# Mutating a nanobody against a gluconate 2-dehydrogenase subunit 3 family protein

The target was a gluconate 2-dehydrogenase subunit 3 family protein from Bacteroidota: MNRRDALKGLGLTLGYSIATSSVMSLLQSCKTEAKLWTPKFLSIDEGIVVKNLIDIILPKTKTIPGALDLNIPEFIDLFINTSYNEKEQKKFKKRIATVINALNIPEEGVSALQHNAYDALLAKYLKIPKQQRLIYEKEKDKSNTDAIIYKTLTDLRDTSVWAFRNSEQIGEHVLAYDPIPGVQIGCAPLEETTKGKSWSL

The starting nanobody, numbered sequentially along its chain: EVQLVESGGGLVQTGDSLRLSCAASGSISIISIMAWFRQAPGKQRELVARVLGKVFINYADFAKVRFTISRDTAKQTVYLQMSSLRPEDTAVYYCAVDDPLGDYWGQGTQVTVSS

Computed backbone of the complex, before any changes:
């Protein structure tokens, strides 16, 4: 008996009782994590890369939701699609292509790239001394690969942190634009009036 | 350094329309939030409307029907189109920017709606 034949979409039969237990666990996990996201601006592969980078930048903890829980990659895609002009969009495509080339994507594709490759890239460009940050920031050669990667990764981080701070507002718009069933957005902390900050509605 | 300059306030009659504008001098990020606040005499400052980027807009409940916020990101300018004005809309209207690098406020522009 081939276990992989049980996974090829065969119907419910008694022959799948043991595989059903494994399939039910996989289906429940996949329903939570395997919701298909079709980006509006990014390619599917670019979306995978952006998701993985942002997940490392703002990970879920035991007490705090992560960037993926708040649909921040989806927001970034929507934001570029709606708020960038065509020239800015083309520039972003070139920038993200430069980042992707630096990841050394395996032959199996972007989905096969391991977490440690994303983590190594982020560490290489974001965990650097102030002097090196200033060098990248002042780089005059617009074709300098390291400066492009640095600026792209810092823009993604800064946008993700900003989106995290504004998650209630962003979540309402993401749900209106592309409602995702079963995802609760709108963390209660913004319901509390913050003294000295009156941006919340 | 960012400075915000409001314009378009004035004295109008009940039922009139008025358009406020606010231009930022100096560079602000396109991801910044531009907003309008108002403060009536003896009241606390309250949010009227805000926009993130070009299309991510929120309104206070009192503003949803009668007011429209818009933003020209190339000019770094935010607008508030106010229609069907009422005496209770009388206030100083402030432009504000919440940018990743800092918060900025304009000096305000007076809107007075007479009966």

Every structure and binding outcome here was computed rather than measured.

1. The first candidate combined I31M, K54R and L101R. In CDR1, I31 had packed against target F75, F79, T159 and W162; in CDR2, K54 had touched target S83; in CDR3, L101 had no steady partner. It outperformed the start in silico and became the best design so far. The pose shifted, M31 kept the same packing partners, and R101 grazed target D158. R54 gained a salt bridge to target E88, a plausible benefit, though no mutation was tested alone.

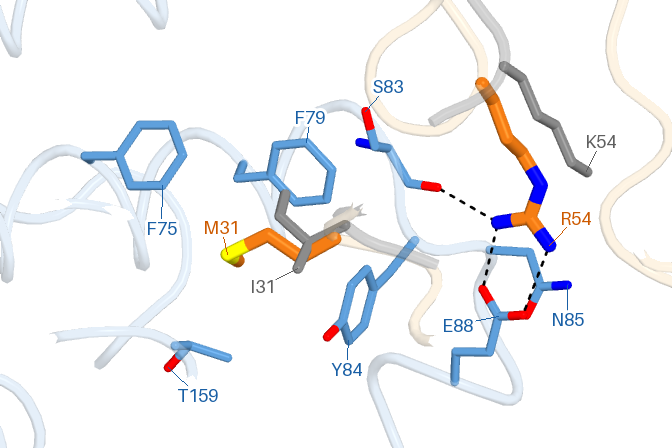
I31M and K54R near target F79, S83 and E88, with old side chains gray, new ones orange and target residues blue. In every panel, a dashed line is a polar contact in that particular model; a bond that most other predictions lack is treated as absent in the text.

2. Next came L52F, P100R and D103P. L52 had rested on target F79 and W162, and P100 on target D158, T159 and W162, while D103 had no stable contact. This candidate underperformed badly in silico. It could not be placed confidently, so crowding at the aromatic rings or a reshaped CDR3 were only guesses.

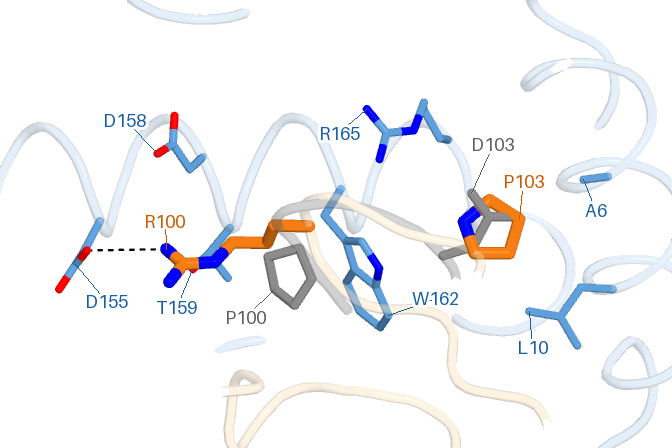
P100R and D103P near target D158, W162 and R165.

3. M31G, R50K and D98V followed. M31 had covered the target's aromatic patch, R50 lacked a steady partner, and D98 had hydrogen-bonded to target W162 and paired with target R165. In silico, the combination underperformed by a wide margin. No reliable pose emerged, but glycine offers no side chain for packing and valine cannot form a salt bridge.

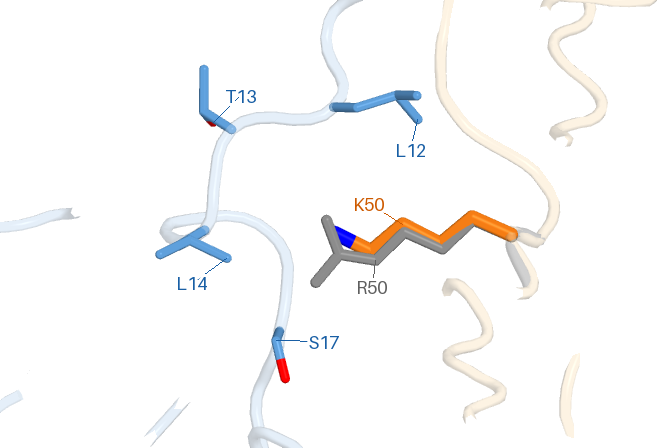
R50K near target L12, T13, L14 and S17.

4. D98S and D99S removed two negative charges from CDR3. D98 had engaged target W162 and R165, which D99 only brushed. The pair outperformed the best design so far in silico and was kept. In a shifted pose, S98 still hydrogen-bonded to target W162 and also touched target W199. The lost salt bridge was evidently dispensable, and neutral serines may have been easier to bury.

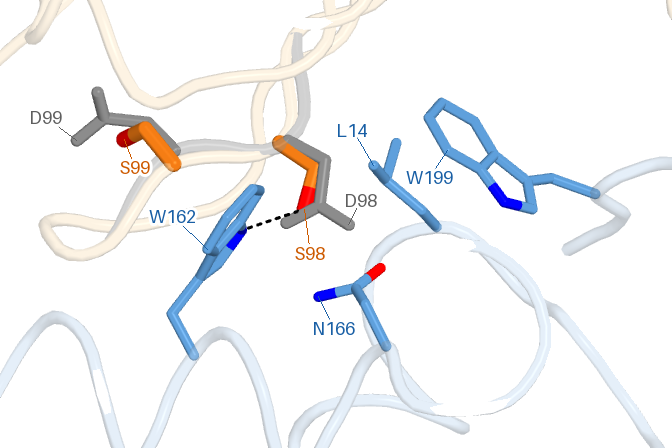
D98S and D99S near target W162, N166 and W199.

5. This candidate carried S32T and R54V. S32 had grazed target W162, while R54 had hydrogen-bonded to target S83 and paired with target E88. It underperformed heavily in silico. The binder moved, and neither new residue held a contact. Short, nonpolar valine probably could not replace arginine's polar links.

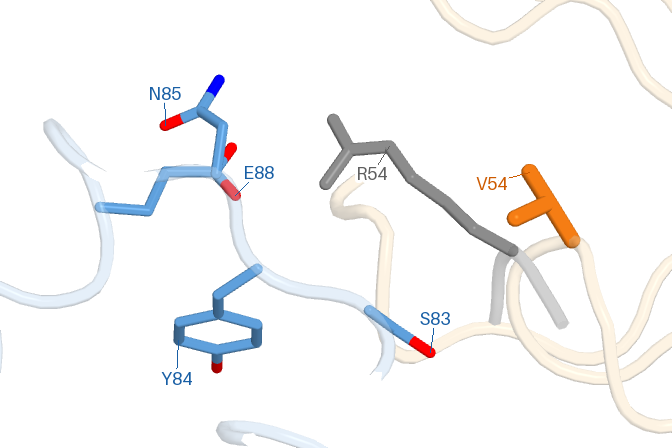
R54V near target S83 and E88.

6. R54K and D103K introduced two lysines. R54 had linked target S83 and E88, and D103 had barely reached target L10. The candidate greatly underperformed in silico. As the pose shifted, K103 skimmed target S200, and K54 touched target S83 but missed E88. Positive charge alone seemed not to reproduce arginine's reach and geometry, although D103K may have shared the blame.

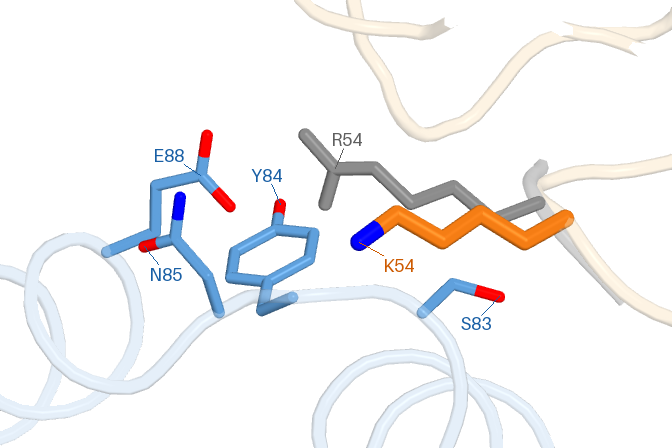
R54K near target S83, Y84 and E88.

7. Then came M31V and F56Q. M31 had packed against target F79, T159 and W162, and F56 against target F79, H173 and Y177. Outperforming in silico, this candidate became the best design so far. The binder resettled with V31 among target F79, Y84 and W162, while Q56 had no steady partner. Compact valine may have suited those rings, but the contacts did not explain why losing phenylalanine was tolerated.

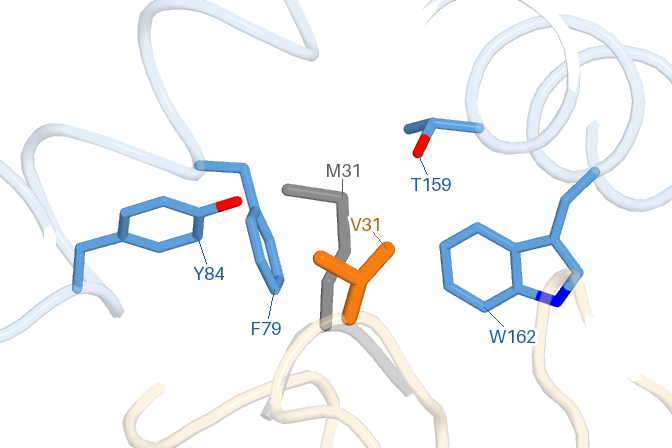
M31V near target F79, Y84, T159 and W162.

8. S32V and P100W enlarged two side chains. S32 had lightly touched target F79 and W162, and P100 had lain against target D158 and W162. In silico, the candidate underperformed severely. V32 packed against target F79 and W162, and W100 spread across target F75, F79, D158, T159 and W162. However, the pose moved and V31 lost its aromatic partners, suggesting that the added bulk displaced a better fit.

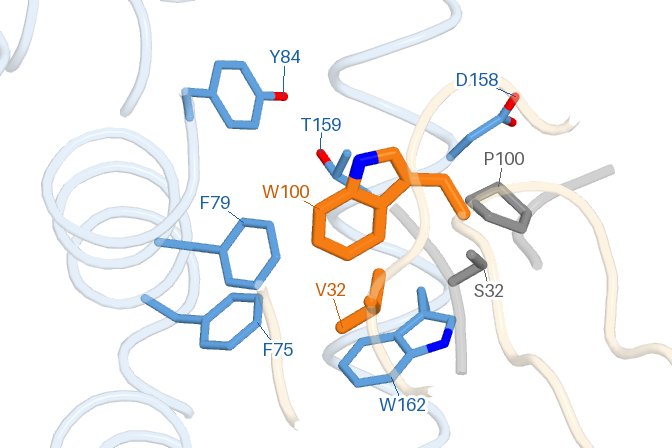
P100W and S32V near target F75, F79, D158 and W162.

9. A35M was paired with P100L. A35 had no lasting contact, whereas P100 had met target D158 and W162. This pairing underperformed in silico. In an altered pose, M35 reached target L10, and L100 kept target W162 but lost D158. Proline's compact ring may have shaped CDR3 in a way leucine could not.

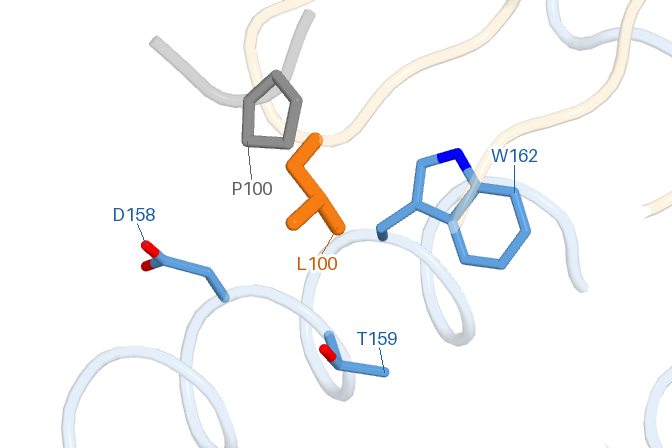
P100L near target D158, T159 and W162.

10. S32K and R54Y came next. S32 had skimmed target F79 and W162, and R54 had held target S83 and E88. The candidate roughly tied the best design so far in silico and was not kept. K32 stayed peripheral, while Y54 packed against target T82 and S83, retaining a backbone hydrogen bond to S83. The pose shifted and binder I30 reached target E88, so new packing perhaps offset the missing salt bridge.

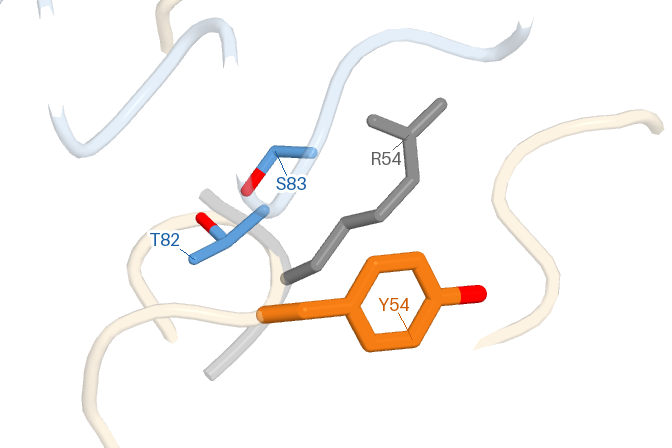
R54Y near target T82 and S83.

11. R50E, R54S and V55T all altered CDR2. R50 had no steady partner, R54 had bridged to target E88 beside S83, and V55 had rested on target T82. Together they underperformed in silico. The repositioned binder formed hydrogen bonds from E50 to target S17, S54 to target S83 and E88, and T55 to the target backbone at T82 and S83. These may have repaid too little of the cost of shedding water.

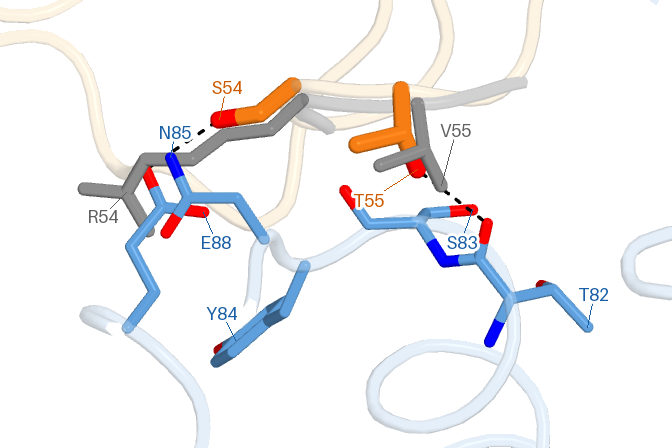
R54S and V55T near target T82, S83, N85 and E88.

12. R54H and S98H placed histidines in CDR2 and CDR3. R54 had engaged target S83 and E88, and S98 had hydrogen-bonded to target W162. The result underperformed markedly in silico. H54 kept a backbone bond to target S83 and leaned on target Y84 and E88 without a salt bridge. H98 packed against target L14, I18 and W162 but lost the hydrogen bond. Its bulk may have driven the shift that pulled binder I33 off target W162.

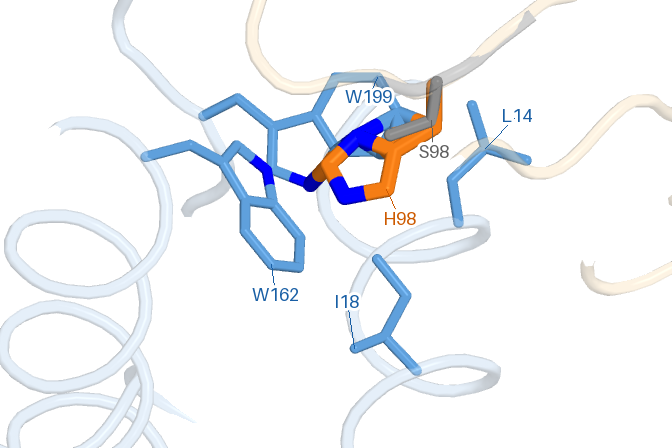
S98H near target L14, I18 and W162.

13. R54K and D103K were tried again, now with V31 and Q56 present. R54 had paired with target E88, and D103 by now with target R165. Again the pair underperformed sharply in silico. The pose changed, leaving K54 on target S83 and K103 on target L201. Both salt bridges vanished, and lysine at 103 could have been repelled by target R165.

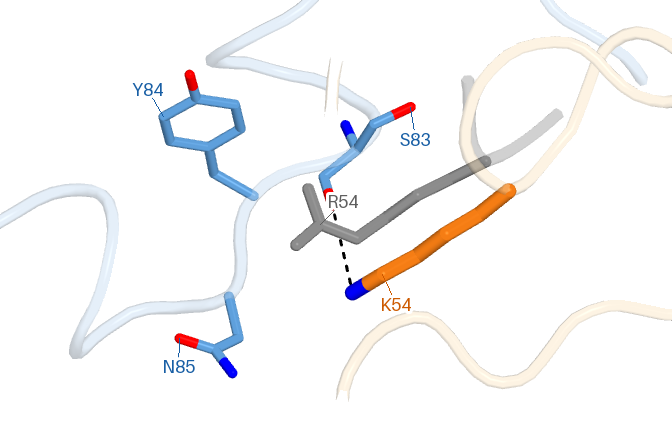
R54K near target S83, Y84 and N85.

14. V31M and Q56F restored earlier residues, alongside D103A. V31 had sat among target F79, Y84 and W162, Q56 had no steady contact, and D103 had paired with target R165. In silico, this candidate underperformed. In a shifted pose, M31 traded target Y84 for F75 and T159, F56 packed against target S21, V23, F79 and T82, and A103 held nothing. The extra packing apparently did not compensate for the lost contacts.

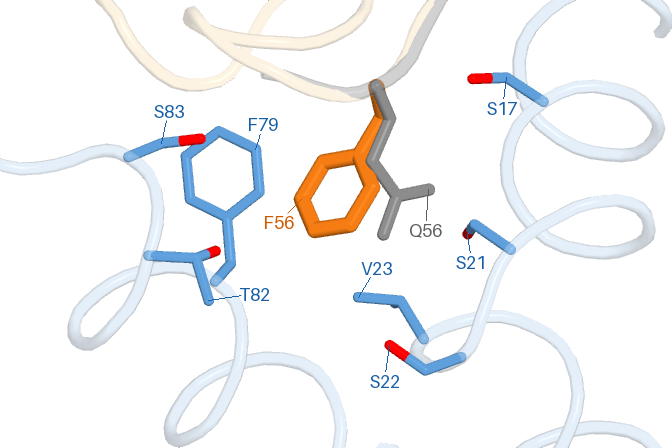
Q56F near target S21, V23, F79 and T82.

15. N58Y was combined with P100K. N58 had no stable partner, and P100 had packed against target D158 and W162. The candidate underperformed the best design so far in silico. The pose shifted, Y58 found no partner, and K100 kept proline's contacts while adding a salt bridge to target D155. The contacts did not explain the decline, though losing proline might have loosened CDR3.

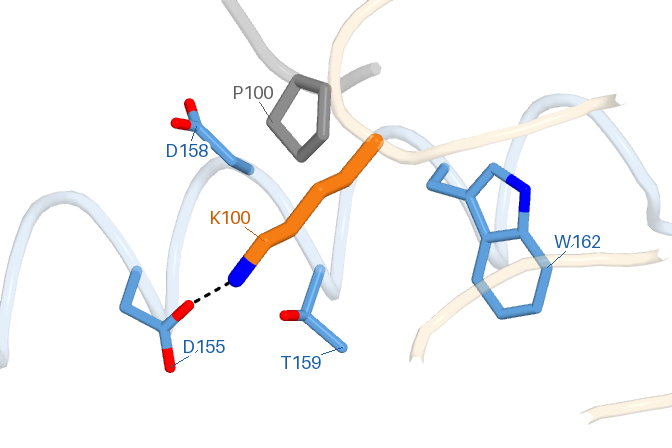
P100K near target D155, D158 and W162.

The overall best was candidate 7, carrying I31V, K54R, F56Q, D98S, D99S and L101R. It far outperformed the start in silico, with a confidently predicted interface: EVQLVESGGGLVQTGDSLRLSCAASGSISIVSIMAWFRQAPGKQRELVARVLGRVQINYADFAKVRFTISRDTAKQTVYLQMSSLRPEDTAVYYCAVSSPRGDYWGQGTQVTVSS

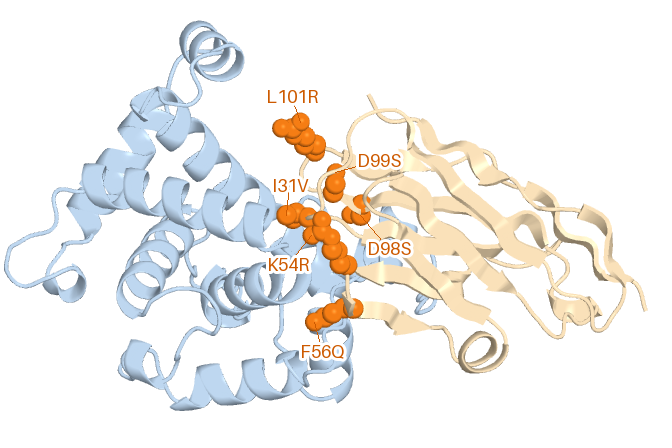
The final complex, with the target pale blue, the binder pale orange and side chains that differ from the start as orange spheres.

The predictions favored modest hydrophobic side chains against the target's helical F79 and W162 and its loop residue Y84, supplied by binder I30, V31, I33 and L52. In CDR2, they favored R54, linking target S83 and E88, with V55 resting on target T82; only the candidate with tyrosine at 54 matched that arrangement. In CDR3, they favored a small hydrogen-bonding serine at 98 beside target W162, proline at 100 against target D158 and W162, and an acidic residue at 103 facing target R165.

The predictions disfavored candidates that enlarged 98, replaced P100, or put lysines at 54 and 103 together. Because mutations always came in groups, these preferences remained inferences, but adding contacts was repeatedly not enough to improve predicted binding.